Student: A tryptophan flanked by arginines marks this site on the target, the [ribosomal protein bS18]-alanine N-acetyltransferase from Acidobacteriota.

The target sequence is: MTEHDLLEVVEIEESCALSRWGWDAYREELGRPESMMYVARWRRPNPLTERLVAGFLAARVTAGEMHINNVGVIEQVRGRGIASELLSVAVADALSRGVVSAVLEVRAGNMAAQSLYRRHGFEIAGRRRDYYSRPTEDALVMTAAFGRRA

The starting minibinder, 93 residues long, is: SNDPYANLRSDVSLAEKKKHVKYLEKAAKASKDPEERKLFKNLKSAFDKLKAHLEKYGDDEEKRAERNKLEGEYADAFRKYLQRHIKNVAAAQ

Computed backbone of the complex, before any changes:
Amino acid sequence: MTEHDLLEVVEIEESCALSRWGWDAYREELGRPESMMYVARWRRPNPLTERLVAGFLAARVTAGEMHINNVGVIEQVRGRGIASELLSVAVADALSRGVVSAVLEVRAGNMAAQSLYRRHGFEIAGRRRDYYSRPTEDALVMTAAFGRRA
Amino acid sequence: SNDPYANLRSDVSLAEKKKHVKYLEKAAKASKDPEERKLFKNLKSAFDKLKAHLEKYGDDEEKRAERNKLEGEYADAFRKYLQRHIKNVAAAQ
């Protein structure tokens, strides 16, 4: 992910009703060594929409754990494995850094995302009441272990 | 192929892919699961084919269809290996 992706990343964040980081927060995050920021791209802009970015994943390593902050994919490419590809890249990169576990929040009603995360070893570990807004919704806290600490 | 999604991929460099495969090789060698080891062999094969293509042709536009196919095969093998590995880690809990 680079600064040039960020307008499309913020558009995806809004369209997916994700946690609202906004452009400034993503821009600051790009400068952090603990940040893990990935995009799925067309190699050429879509001629009709001029869109280059189809999805993103934003995560951070904190205290030896990967916190997945946002994952979003545009509606037109959902069900094509793009979010799974992004998540697999993030997990492999975390493992290469010696990070062997992850945590995330997901909307309680987002069954598709929960199924995706289960396929990647995430399990429900908790619930946060009214965590999301627009609309108001609980979060499920999901955690995964994908390696052993040395 | 005329698939409009054929060139849609996670933006991961060959150097990053090489780093991932090198690390996952260690995990596969330590695995007691023959299926995990088999899936790593498939991943390594897909990586070697993609690497050889990129070294020979680079971003040659006339080779784009082949490059997109090899990228897809790598991404699929990569995901399958990781999902099996994570399942094995969870089972050992």
């Amino acid at each position: 992910m680079t600064e040039h992706d960020l307008l499309e990343v913020v558009e995806i964040e809004e369209s997916c009703a994700l946690s609202r980081w906004g452009w400034d927060a993503y821009r600051e995050e790009l400068g952090r060594p603990e940040s893990m920021m990935y995009v799925a791209r067309w190699r050429r802009p879509n001629p009709l929409t001029e869109r280059l970015v189809a999805g993103f994943l934003a995560a951070r390593v904190t205290a030896g754990e990967m916190h997945i902050n946002n994952v979003g994919v545009i509606e037109q490419v959902r069900g094509r494995g793009i979010a799974s590809e992004l998540l697999s890249v993030a997990v492999a990169d975390a493992l290469s850094r010696g990070v062997v576990s992850a945590v995330l929040e997901v909307r309680a009603g987002n069954m598709a995302a929960q199924s995706l995360y289960r396929r990647h070893g995430f399990e429900i570990a908790g619930r946060r009441r009214d965590y999301y807004s627009r609309p108001t919704e609980d979060a499920l806290v999901m955690t995964a272990a994908f390696g052993r600490r040395a | 192929s005329n698939d409009p999604y054929a060139n849609l991929r996670s933006d991961v460099s060959l150097a990053e892919k090489k780093k991932h495969v090198k690390y996952l090789e260690k995990a596969a060698k330590a695995s007691k699961d023959p299926e995990e080891r088999k899936l790593f062999k498939n991943l390594k094969s897909a990586f070697d084919k993609l690497k050889a293509h990129l070294e020979k042709y680079g971003d040659d536009e006339e080779k784009r269809a082949e490059r997109n196919k090899l990228e897809g095969e790598y991404a699929d093998a990569f995901r399958k290996y990781l999902q099996r590995h994570i399942k094995n880690v969870a089972a050992a809990q």

How are swaps in the binder judged?

Tutor: Each design is compared with the running best. All structures and outcomes are computed, with no experiment to confirm them.

Student: True or false: with R9P and L82Y, predicted binding falls below that of the start.

Tutor: True, far below. Binder Arg9 pairs its backbone with target Arg41 and forms a salt bridge with target Glu85. Proline, lacking a backbone NH, loses both, and binder Leu8 sheds some packing. Binder Tyr82 adds contacts with target Val91 and His120. Broken strand pairing is the likely cause, though neither swap is isolated.

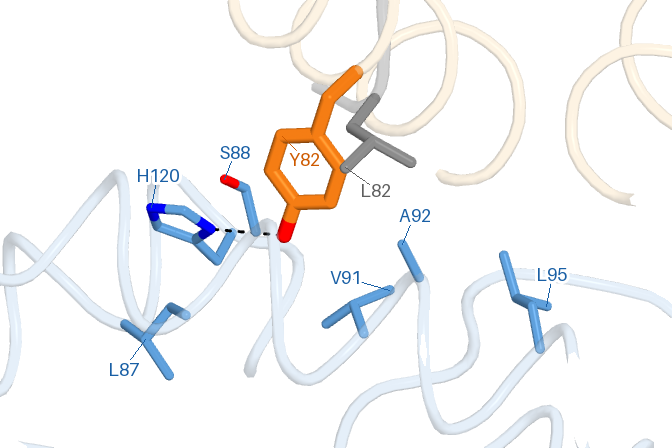
L82Y, with the old side chain gray, the new one orange, and target residues including Ser88, Val91 and His120 blue. Only one of the repeated predictions is pictured each time, with dashes for its possible hydrogen bonds; only those that persist from model to model count as bonds in the text.

Student: Tag the design with K19D and R79E: better, worse or tie?

Tutor: Worse, by prediction. In the binder's third helix, Glu79 gains hydrogen bonds to target Ser84, Ser88 and His120, while in its first helix, position 19 loses contact with target Ser96. Either swap could be responsible.

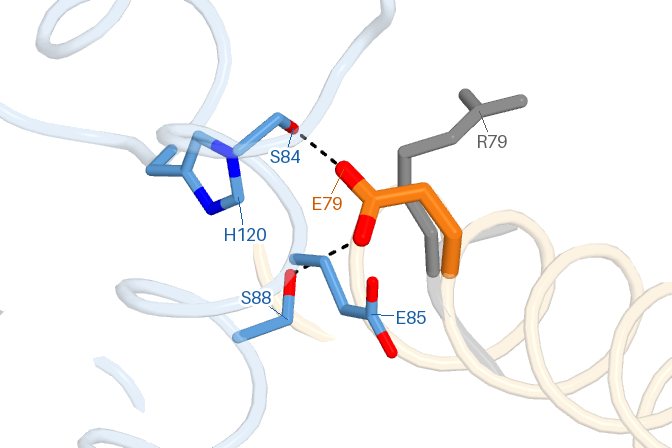
R79E with target Ser84, Glu85, Ser88 and His120.

Student: True or false: Q83R weakens predicted binding.

Tutor: True. Binder Gln83 only grazes the target, whereas arginine lies against target Arg119. Repulsion between the positive charges probably explains the loss.

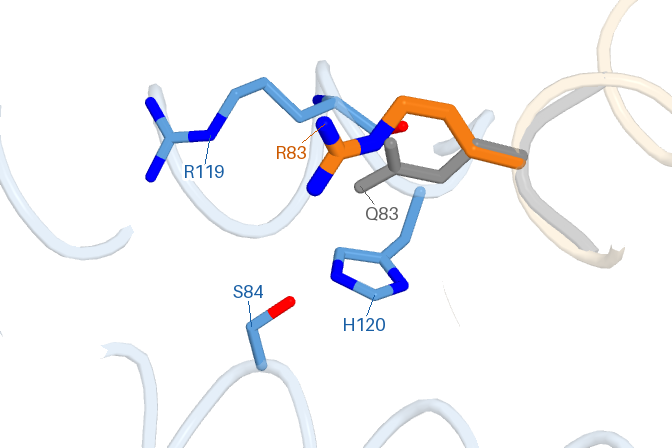
Q83R with target Ser84, Arg119 and His120.

Student: How would you describe the impact of S10V?

Tutor: Positive, the prediction says, so this becomes the running best. On the binder's strand, Ser10 contacts only target Glu85. Valine gives up the side-chain hydrogen bond, keeps the backbone one, and nestles against target Tyr38, Leu86 and Val89. That largely nonpolar patch seems to prefer a nonpolar partner.

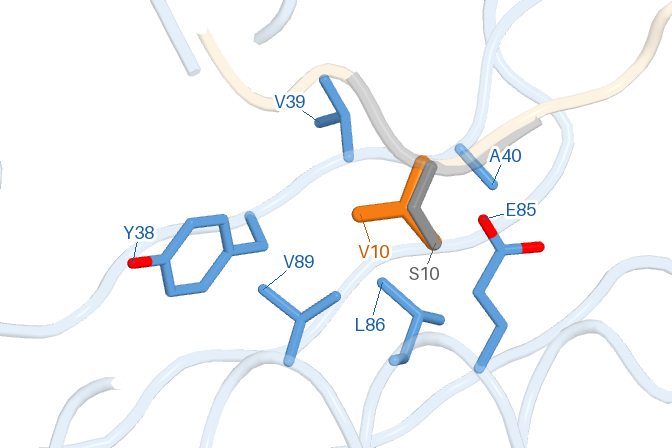
S10V with target Tyr38, Glu85, Leu86 and Val89.

Student: True or false: with E16M and F78Y, the design no longer matches the running best.

Tutor: True, its predicted binding is much weaker. Binder Met16 loses the glutamate's hydrogen bond to target Tyr38, though it also removes a like charge near target Asp93. Binder Tyr78 loses the phenylalanine's contact with target Val89. Its hydroxyl may suit that surface poorly, but the two effects cannot be separated.

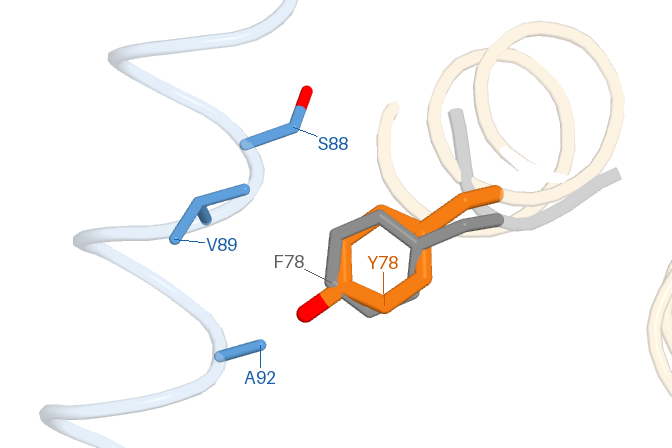
F78Y with target Ser88, Val89 and Ala92.

Student: Better, worse or tie for E61P?

Tutor: A predicted tie. In the running best, binder Glu61 sits in a loop with no lasting hold on the target, and proline has none either.

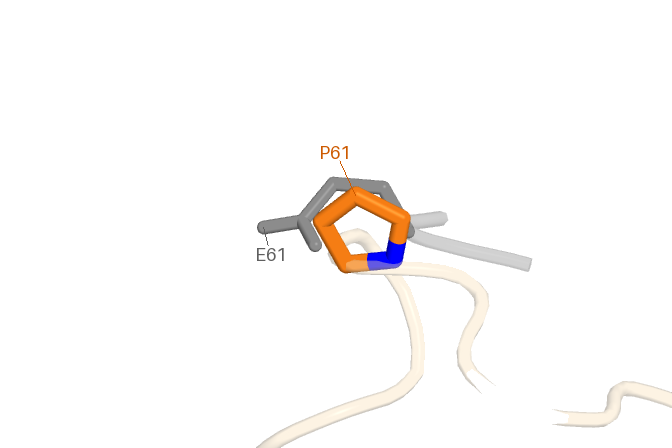
E61P, with no target residue near enough to draw.

Student: True or false: Y23H with H85W makes a weaker binder.

Tutor: False, modelled binding barely shifts. Binder His23 stays against target Leu95 and Ser96 and adds a hydrogen bond to the former's backbone. Binder Trp85 keeps the bond to the backbone of target Phe146 and reaches target Leu95 and Arg148. The extra contacts bring no clear gain, so neither swap is kept.

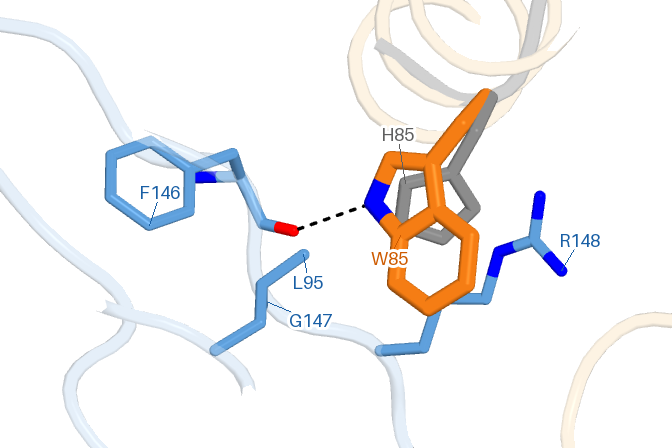
H85W with target Leu95, Phe146 and Arg148.

Student: What impact does Y23A have?

Tutor: A positive one in the prediction, and it joins S10V in the running best. Like the tyrosine, binder Ala23 touches target Leu95 and Ser96. Nearby, binder His20 gains target Asp93, while binder Glu16 and Lys19 lose contacts. A small side chain may let the helix settle better, though the contacts alone don't show why.

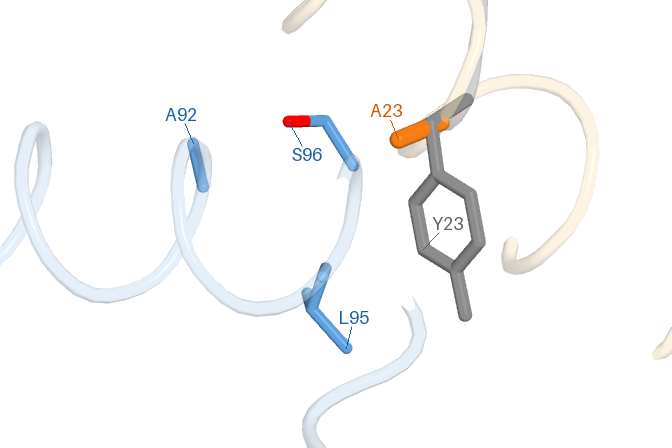
Y23A with target Ala92, Leu95 and Ser96.

Student: True or false: E61P, made on this new running best, leaves it binding less well.

Tutor: False, it is predicted to bind about as well. Here binder Glu61 does have a salt bridge with target Arg44, which proline removes, so that bridge appears dispensable.

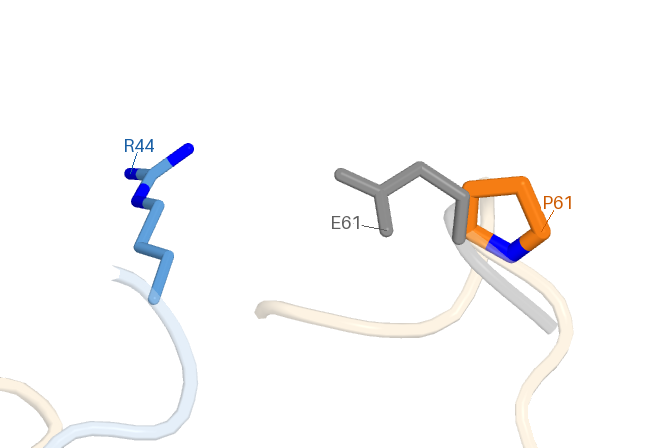
E61P with target Arg44.

Student: Which tag fits R9K: better, worse or tie?

Tutor: Tie, as computed. Lysine preserves the backbone pairing with target Arg41 and avoids the arginine's close approach to target Arg43, while binder Val10 loses some packing. Taken with the proline design, this suggests that the backbone matters most here.

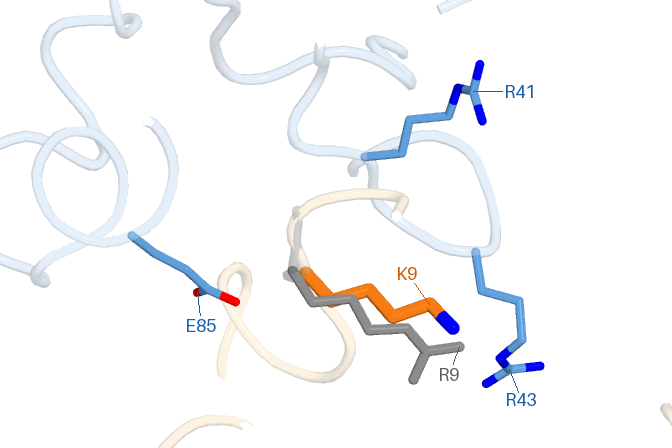
R9K with target Arg41, Arg43 and Glu85.

Student: True or false: D11E weakens binding.

Tutor: False, the prediction hardly moves. Both acids pair with the backbone of target Val39 and form a salt bridge with target Arg41. The longer glutamate also reaches target Arg43, without evident benefit.

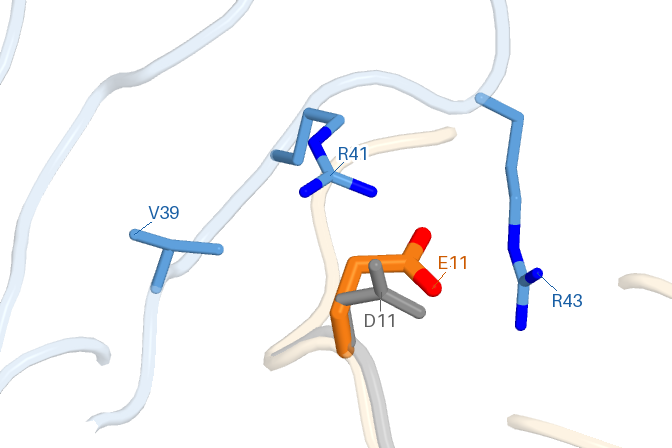
D11E with target Val39, Arg41 and Arg43.

Student: How would you describe the effect of Y5F?

Tutor: Negligible, by prediction. The ring in this binder loop still rests on target Trp42, Gln76, Val77 and Arg80, and gains neighbours including target Leu48. The hydroxyl seems unnecessary.

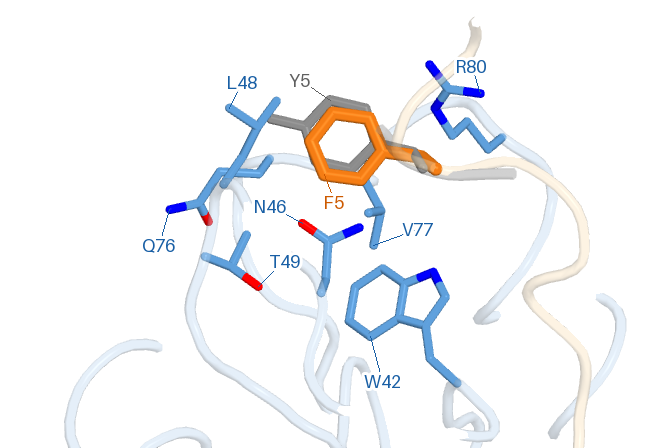
Y5F with target Trp42, Leu48, Val77 and Arg80.

Student: True or false: with P4R, the design falls behind the running best.

Tutor: False, expected binding is about equal. Binder Pro4 touches target Leu48, and its backbone bonds to target Asn46. Arginine trades these for a backbone hydrogen bond to target Trp42, apparently an even exchange.

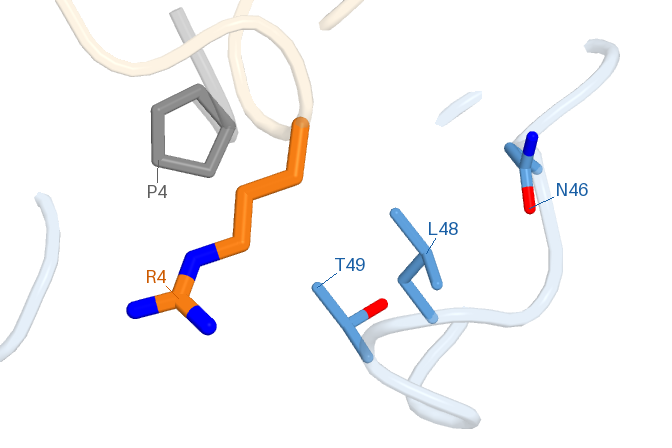
P4R with target Asn46, Leu48 and Thr49.

Student: Is A6L better, worse or a tie?

Tutor: A computed tie. The backbone of binder Ala6 bonds to target Trp42, which leucine merely brushes. That bond also vanishes in other tied designs, so it probably contributes little.

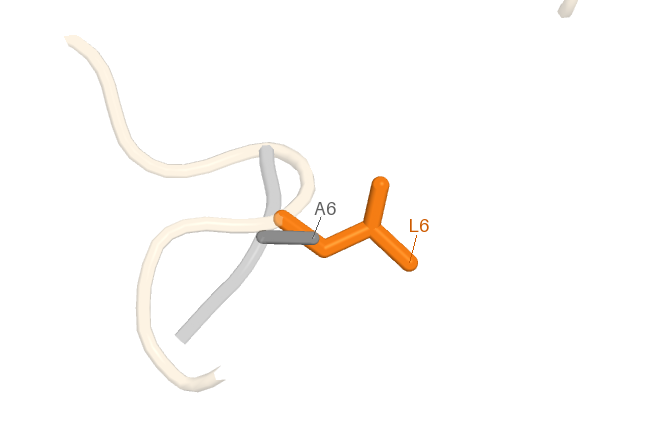
A6L, with no target residue close enough to show.

Student: True or false: R64D with F78L makes a weaker binder.

Tutor: False, it is predicted to be stronger, and both swaps carry forward. Binder Arg64 puts a positive charge beside target Arg44, whereas aspartate forms salt bridges with target Arg43 and Arg44. Binder Asn7 also gains backbone pairing with target Arg43. Binder Leu78 keeps target Ser88 and Val89 but loses Ala92. Turning repulsion into attraction is a plausible reason, but neither swap can be credited alone.

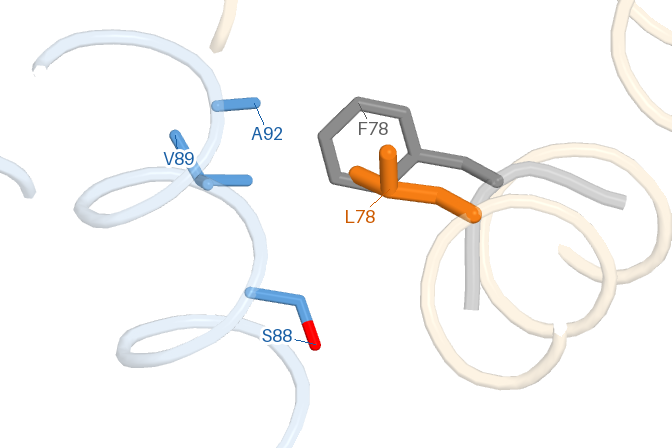
F78L with target Ser88, Val89 and Ala92.

Student: What is the impact of H20L?

Tutor: Most likely negligible, going by the prediction. Histidine and leucine both lie against target Ala92 and Asp93, so this spot on the binder's first helix seems to accept either.

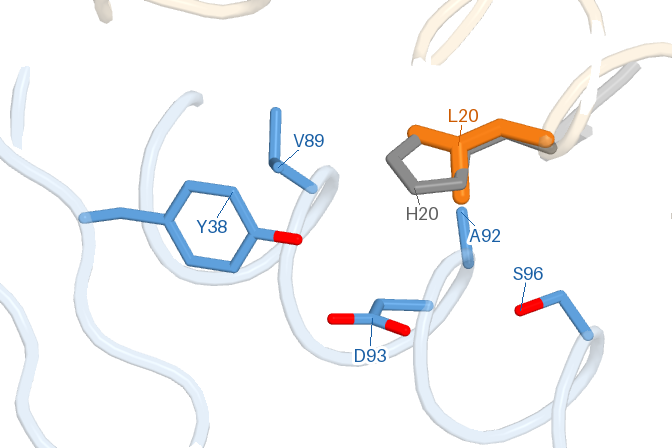
H20L with target Tyr38, Ala92 and Asp93.

Student: True or false: with L8W, the binder no longer binds as well as the running best.

Tutor: False, modelled binding is much the same. Binder Leu8 sits among target Ala40, Arg41, Trp42, Ala54, Val77 and Ile82. Tryptophan keeps target Trp42 and Ile82 but otherwise shifts to target Arg80, Gly81 and Glu85. The new contacts may offset the lost ones.

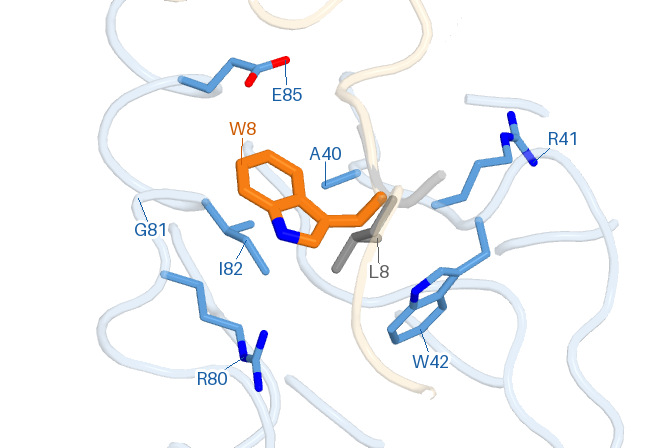
L8W with target Trp42, Arg80, Ile82 and Glu85.

Student: Which design is best overall?

Tutor: The one carrying S10V, Y23A, R64D and F78L. It is predicted to bind far better than the start, and its interface is modelled with confidence.

Its sequence is: SNDPYANLRVDVSLAEKKKHVKALEKAAKASKDPEERKLFKNLKSAFDKLKAHLEKYGDDEEKDAERNKLEGEYADALRKYLQRHIKNVAAAQ

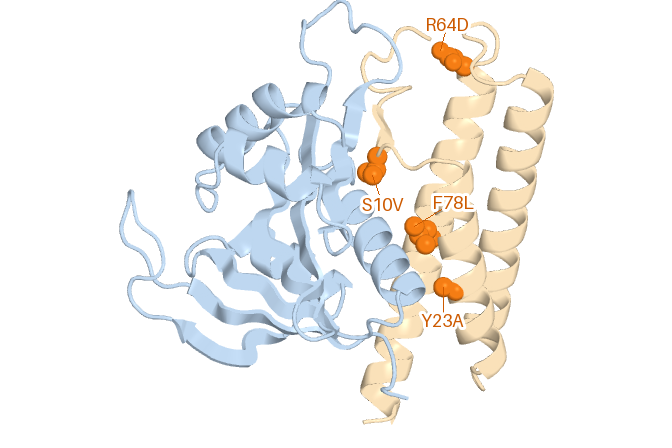
The final complex, with the target pale blue, the binder pale orange, and side chains that differ from the start as orange spheres.

Student: So what does this target want from a binder?

Tutor: The predictions favor an extended stretch whose positions 7, 9 and 11 pair with the backbone of target Arg43, Arg41 and Val39. Between them go nonpolar side chains: leucine or tryptophan at 8, beside target Trp42, and valine at 10, against target Leu86 and Val89.

On the binder's helices, they favor a small alanine at 23 and, as a pair, aspartate at 64 facing the target's arginines with leucine at 78 on the target's helix. Binder Leu82, His85, Ile86 and Val89 extend the interface toward target Phe146. Binder loop positions 4, 5, 6 and 61 tolerate the swaps tried.

The predictions disfavor arginine at 83, next to target Arg119. Proline at 9 and tyrosine at 78 also look risky, though the evidence against each comes from a design with a second swap.